# An antibody Fv against a bacterial YkoF-like domain

The target is a bacterial protein annotated as containing a putative thiamin/hydroxymethyl pyrimidine-binding YkoF domain. The site combines a helical face bearing acidic and aliphatic side chains with neighbouring strands and loops.

Target sequence: MISCQVALYPLATKEFDQVIVEALDAVKPLKEEGLTIEVGSMSTIFKGPDDLVWKAVRLLFDTAKQNGQQIVLNTQISNECGCDL

Starting antibody Fv: VH: EVQLVESGGGLVQPGGSLRLSCAASGFEIVFSFMNWVRQAPGKGLEWVGEIRNLLPMITTHYAESVKGRFTISRDDSKNSLYLQMNSLKTEDTAVYYCARLNQYIFPYLTEEERKDPWGQGTTVTVSS VL: DIVMTQTPLSLSVTPGQPASISCKSSQSLLKSYGKNRLNWVLQKPGQSPQRLIYEASNRDSGVPDRFSGSGSGTDFTLKISRVEAEDVGVYYCMQVYDLYTFGQGTKLEIK

Residues are numbered sequentially along each chain, without an antibody numbering scheme. All structures and binding outcomes here are computational predictions, and none comes from an assay.

## The CDR-H2 tip and the contacts around target Q18

Round 1 makes heavy-chain L55->W, and predicted affinity is lost as a result. In the parent, the best design so far, this CDR-H2 leucine nestles among target L8, I20, T44 and L60. The variant cannot be placed reliably on the target, plausibly because an indole is too large for that space.

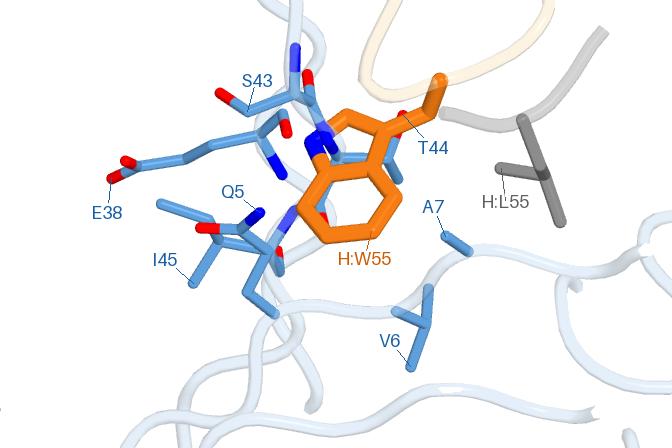
Heavy-chain L55->W is laid onto the parent's pose near target V6, A7 and T44, with the old side chain gray, the new one orange and target residues blue. Throughout, dashed lines are the polar contacts of just the one model drawn; the description keeps to bonds found in a majority of the models.

In round 2, heavy-chain V30->I + P56->W is predicted to disfavor complex formation relative to the parent. V30 of CDR-H1 touches target V39, while P56 of CDR-H2 rests on target A7 and makes backbone hydrogen bonds with S43 and T44. No dependable pose emerges. Tryptophan may disrupt that close backbone pairing, but the two mutations are not separated.

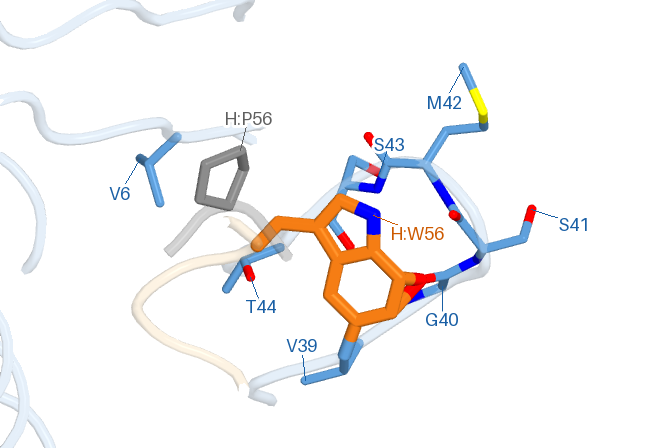
Heavy-chain P56->W is shown with target V6 and the stretch from V39 to T44.

The round 3 variant carries heavy-chain Y104->V + light-chain R37->N, and the computed verdict is destabilizing for binding. The parent's CDR-H3 tyrosine covers target D17 and Q18 and hydrogen-bonds to D17, while its CDR-L1 arginine hydrogen-bonds to Q18. The shorter replacements probably cannot reach these partners, although the variant's placement is uncertain.

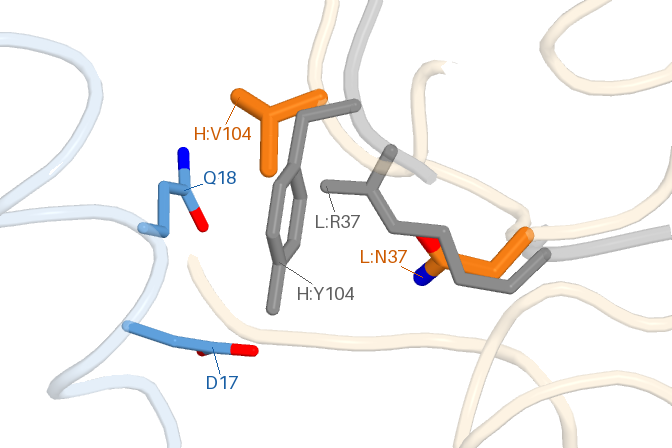
Heavy-chain Y104->V + light-chain R37->N is shown beside target D17 and Q18.

## The target's strands and flanking loops

Round 4 changes the binder by heavy-chain N53->H + light-chain K31->S, and predicted binding is enhanced. The histidine keeps the asparagine's contact with target V39 and adds packing and a hydrogen bond to T44. The serine only grazes target E15, against which the lysine lay. The imidazole, both flat and polar, is the likelier source of the gain, though neither mutation is tested alone. Both are carried forward.

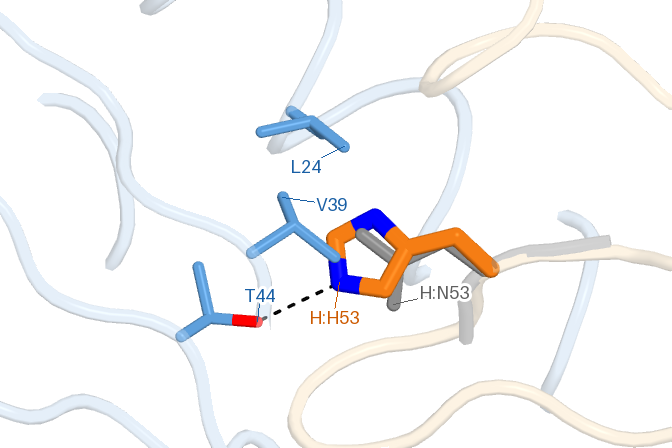
Heavy-chain N53->H is shown among target L24, V39 and T44.

As a result of heavy-chain L55->I + Y104->I in round 5, modelled affinity falls. Heavy-chain I55 keeps the leucine's neighbours and adds target V6, A7 and L24. Heavy-chain I104 retains only target Q18, whereas this parent's tyrosine spans D17, Q18 and V21. Losing the broad ring may outweigh the added contacts, or a beta-branched residue may fit position 55 less comfortably.

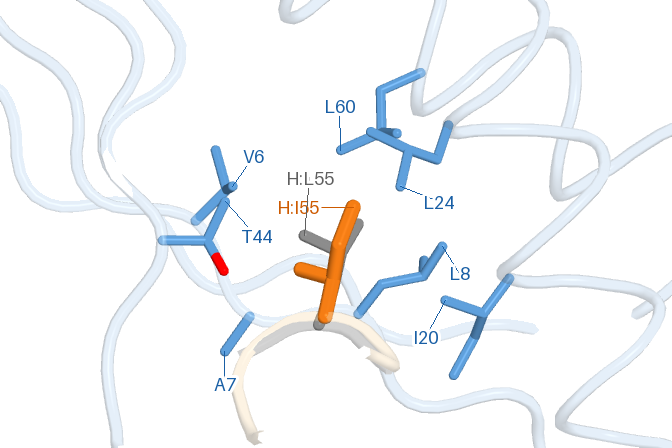
Heavy-chain L55->I is shown with target V6, A7, L8, I20, L24, T44 and L60.

Relative to the parent, heavy-chain F31->Y + R52->W in round 6 is predicted to disfavor the complex strongly. F31 of CDR-H1 lies against target L24, K28, K31 and I37, and R52 of CDR-H2 forms a salt bridge with target D17. The variant finds no convincing pose. Tryptophan cannot replace the charge pairing, a likely cost, while the effect of the added hydroxyl remains unknown.

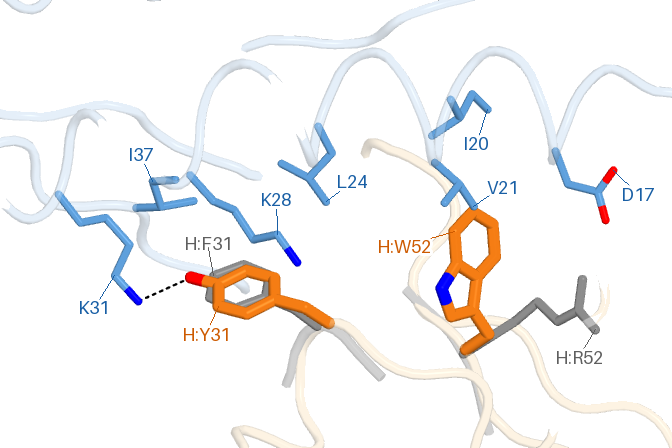
Heavy-chain F31->Y + R52->W is shown near target D17, L24, K28, K31 and I37.

Round 7 brings heavy-chain M57->G + light-chain S31->D, a pair computed to stabilize binding. The methionine leans on target M42, whereas glycine skims the stretch from G40 to T44. Heavy-chain L55 gains target V6 and A7, heavy-chain H53 trades packing on T44 for L24, and heavy-chain P56 loses its backbone bond to S43.

Glycine's flexibility may let CDR-H2 settle better against the strands. The new aspartate contacts target E15 despite their like charges, so its contribution is unclear. The pair enters the parent together.

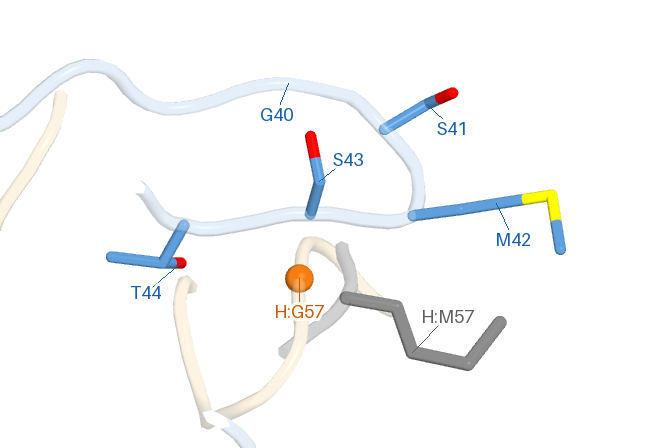
Heavy-chain M57->G is shown along target G40 to T44.

In round 8 the binder receives heavy-chain L54->Y + P56->Y, and a large impairment of predicted binding follows. The leucine contacts target D17 and I20, and the proline sits on A7 with its backbone bonded to T44. Two aromatic rings probably crowd this closely fitted loop, though there is no trustworthy model of the variant complex.

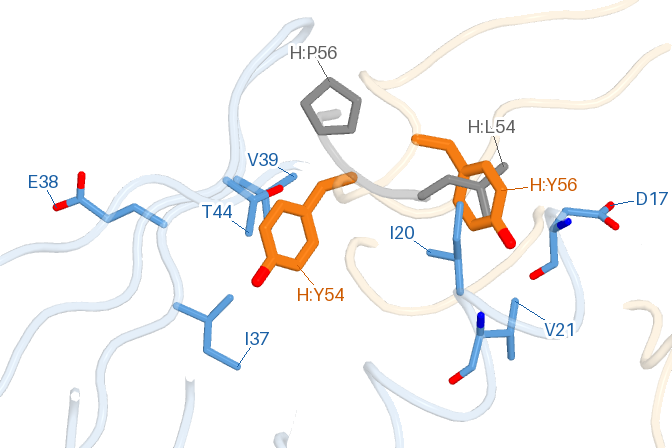
Heavy-chain L54->Y + P56->Y is laid onto the parent's pose near target D17, I20, V39 and T44.

With heavy-chain P56->L + light-chain S32->I in round 9, much of the expected affinity is lost. Leucine removes the ring that restrains the backbone beside target T44. Isoleucine removes the hydroxyl of a serine that hydrogen-bonds to target E15 through both side chain and backbone. Either loss could matter, and the binding mode is unresolved.

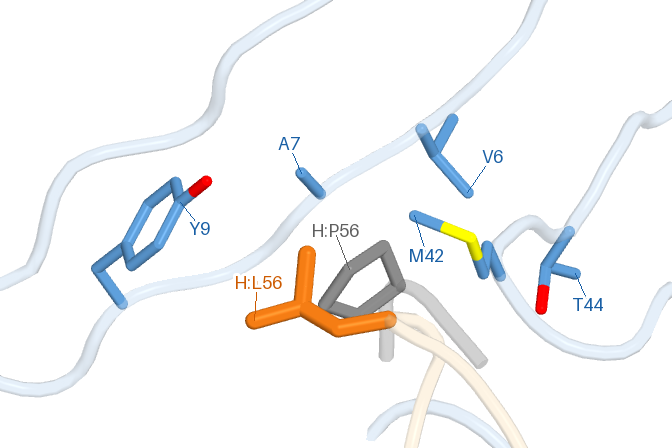
Heavy-chain P56->L is shown with target V6, A7, Y9, M42 and T44.

## The acidic helical face and its edges

In round 10, heavy-chain R52->Q + Y108->F is modelled as strongly disfavoring complex formation. Glutamine lacks the charge that pairs arginine with target D17. Phenylalanine could preserve the tyrosine's packing against target E22 and D25, but not its hydrogen bond to D25. With no reliable pose, the cost cannot be divided between these polar losses.

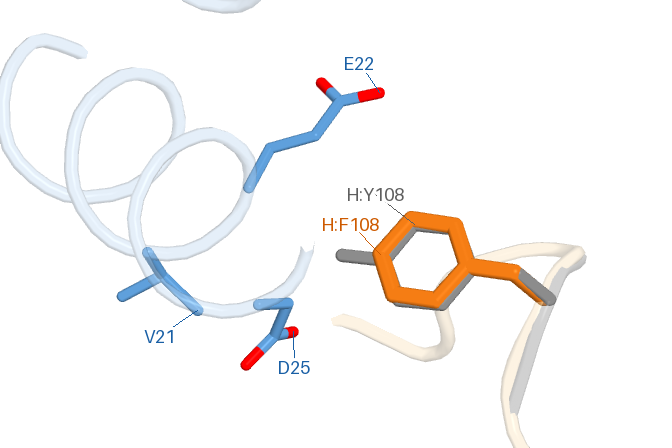
Heavy-chain Y108->F is laid onto the parent's pose beside target V21, E22 and D25.

The change in round 11 is heavy-chain F106->T, and the predicted verdict is stabilizing. The CDR-H3 phenylalanine covers target Q18, V21 and E22. Threonine gives up Q18, keeps the other two and hydrogen-bonds to D25. Heavy-chain Y108 loses its own bond to D25 but reaches target A26. Farther away, heavy-chain F31 gains target V39, and heavy-chain P56 recovers its backbone bond to S43. A small hydrogen-bond donor appears to suit this acidic patch better than a phenyl ring, and the variant becomes the parent.

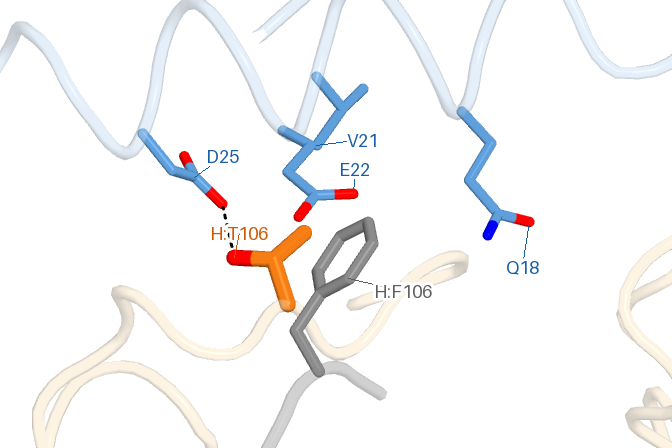
Heavy-chain F106->T is shown against target Q18, V21, E22 and D25.

Round 12 alters the binder by heavy-chain R52->S, and computed binding is severely impaired. The salt bridge to target D17 disappears, and serine makes no lasting contact in its place. Heavy-chain H53 gains packing on target T44 while heavy-chain L55 loses A7, but the missing charge pair is the simplest explanation.

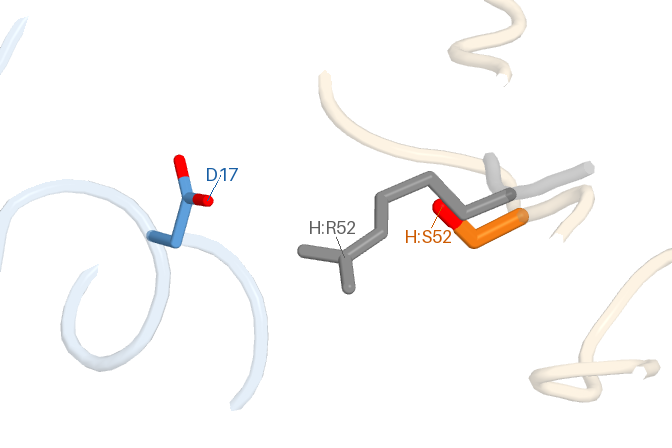
Heavy-chain R52->S is shown with target D17.

As a result of heavy-chain F31->M + light-chain Y33->F in round 13, predicted affinity is essentially neither gained nor lost. Methionine still touches target K28 and I37, but gives up K31, V39 and a backbone hydrogen bond to K28. The light-chain ring stays against target E15 and Q18 without its hydroxyl. The contacts do not explain why the losses cost so little. The parent is retained.

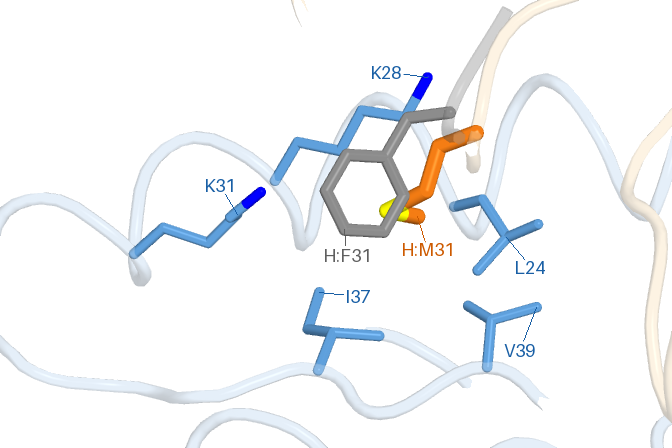
Heavy-chain F31->M is shown among target L24, K28, K31, I37 and V39.

Compared with the parent, heavy-chain R52->T in round 14 is expected to disfavor the complex greatly. Threonine holds no steady contact with target D17 or any other target residue. Heavy-chain F31 also shifts its contacts, and heavy-chain H53 loses target L24. As with serine, a short neutral side chain seems unable to replace arginine's reach and charge.

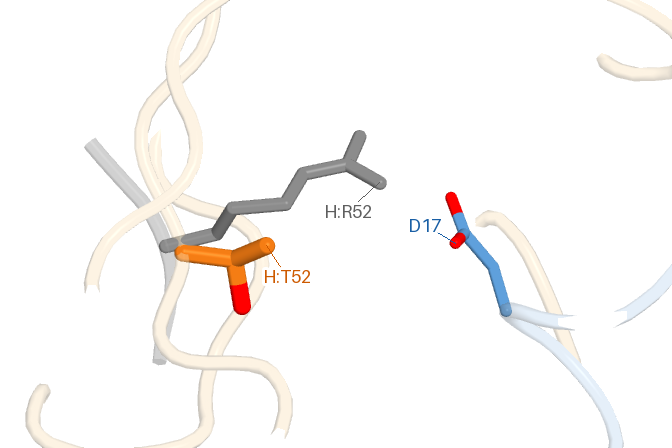
Heavy-chain R52->T is shown with target D17.

The round 15 variant, heavy-chain I58->L + Y104->N, is computed to be highly destabilizing for binding. Leucine preserves the contacts with target V39 and S41, including the backbone bond, and adds G40. Asparagine keeps target Q18 but loses D17 and V21, and heavy-chain F31, L55 and T106 also shed some packing. Suspicion falls on the missing tyrosine ring, as in rounds 3 and 5, although it is never replaced alone.

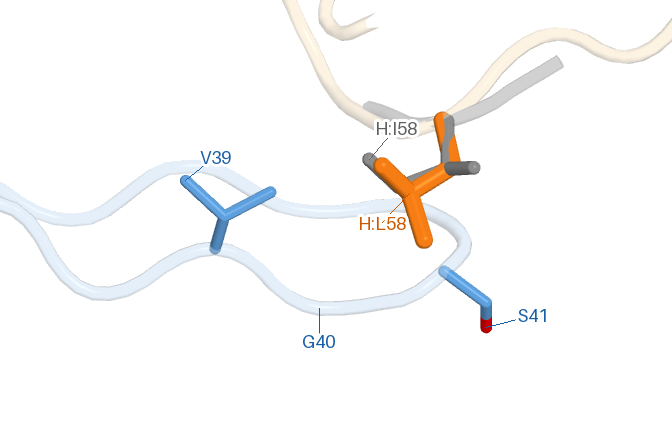
Heavy-chain I58->L is shown beside target V39, G40 and S41.

Round 16 introduces heavy-chain L109->S, and what follows is weaker predicted binding. This CDR-H3 leucine rests on target D25, which serine scarcely reaches. Heavy-chain F31 also loses target V39 and its backbone bond to K28. A hydroxyl near an acid apparently offers little when the side chain is too short to engage it.

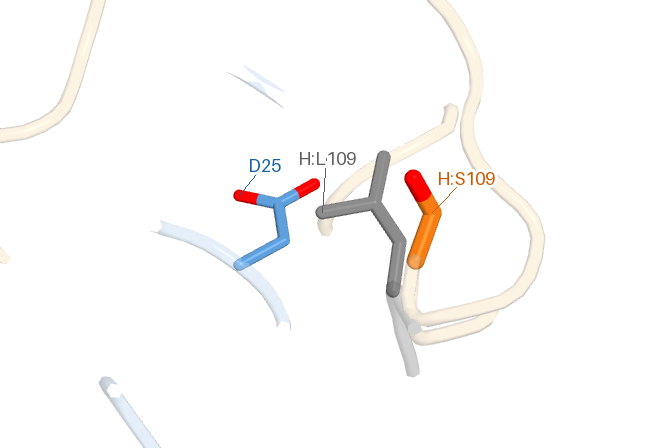
Heavy-chain L109->S is shown with target D25.

With heavy-chain L54->K in round 17, modelled affinity declines. Lysine forms a salt bridge with target D17 but gives up the leucine's packing on D17 and I20. Heavy-chain L55 loses target V6 and A7, and heavy-chain F31 loses V39. Since heavy-chain R52 already pairs with that aspartate, a second cation may add too little to repay the lost nonpolar contact.

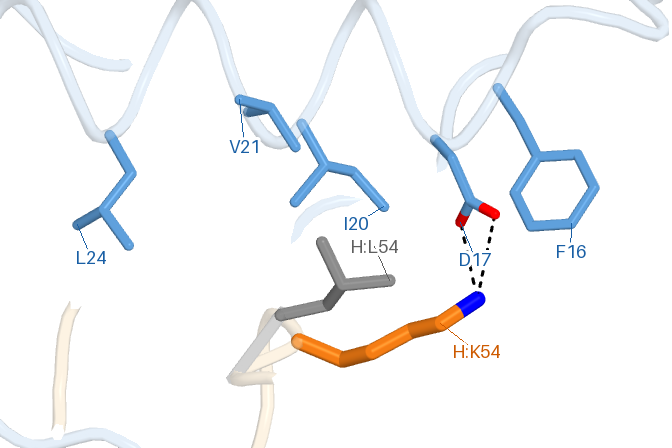
Heavy-chain L54->K is shown near target F16, D17, I20, V21 and L24.

## The whole interface

The best design is the round 11 variant, which differs from the start by heavy-chain N53->H + M57->G + F106->T and light-chain K31->D. Its predicted binding is far better than that of the start, and its interface is modelled with moderate confidence.

Final Fv: VH: EVQLVESGGGLVQPGGSLRLSCAASGFEIVFSFMNWVRQAPGKGLEWVGEIRHLLPGITTHYAESVKGRFTISRDDSKNSLYLQMNSLKTEDTAVYYCARLNQYITPYLTEEERKDPWGQGTTVTVSS VL: DIVMTQTPLSLSVTPGQPASISCKSSQSLLDSYGKNRLNWVLQKPGQSPQRLIYEASNRDSGVPDRFSGSGSGTDFTLKISRVEAEDVGVYYCMQVYDLYTFGQGTKLEIK

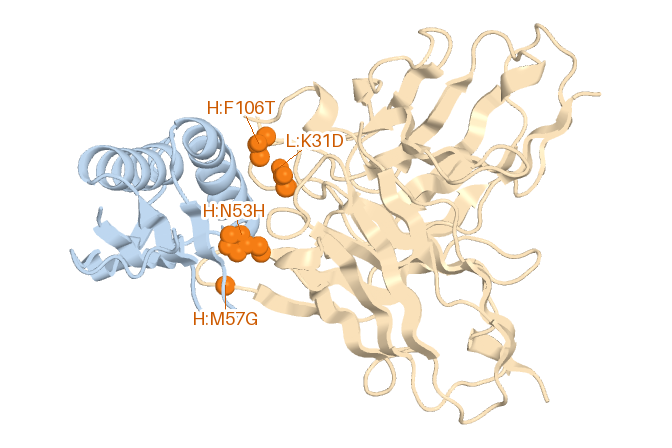
The final complex is shown with the target pale blue, the binder pale orange and the side chains that differ from the start as orange spheres.

The predictions favor a binder built around a closely fitted CDR-H2. The clearest preference is for heavy-chain R52, long and positive, opposite target D17. Heavy-chain L54 supplies aliphatic contact with target I20, heavy-chain L55 sits among L8, I20, L24 and L60, and heavy-chain P56 pairs its backbone with S43 and T44. Histidine at heavy-chain 53 and glycine at 57 accompany gains, each alongside a light-chain mutation.

On the helical face, the predictions favor a broad ring at heavy-chain 104, threonine at 106 to donate a hydrogen bond to target D25, and leucine over serine at 109. Heavy-chain 31 and light-chain 33 appear more tolerant, accepting methionine and phenylalanine together. In the heavy chain, the models argue against neutral residues at 52, aromatic bulk at 54 to 56, replacing the proline, shrinking 104, and trading the packing at 54 for another salt bridge.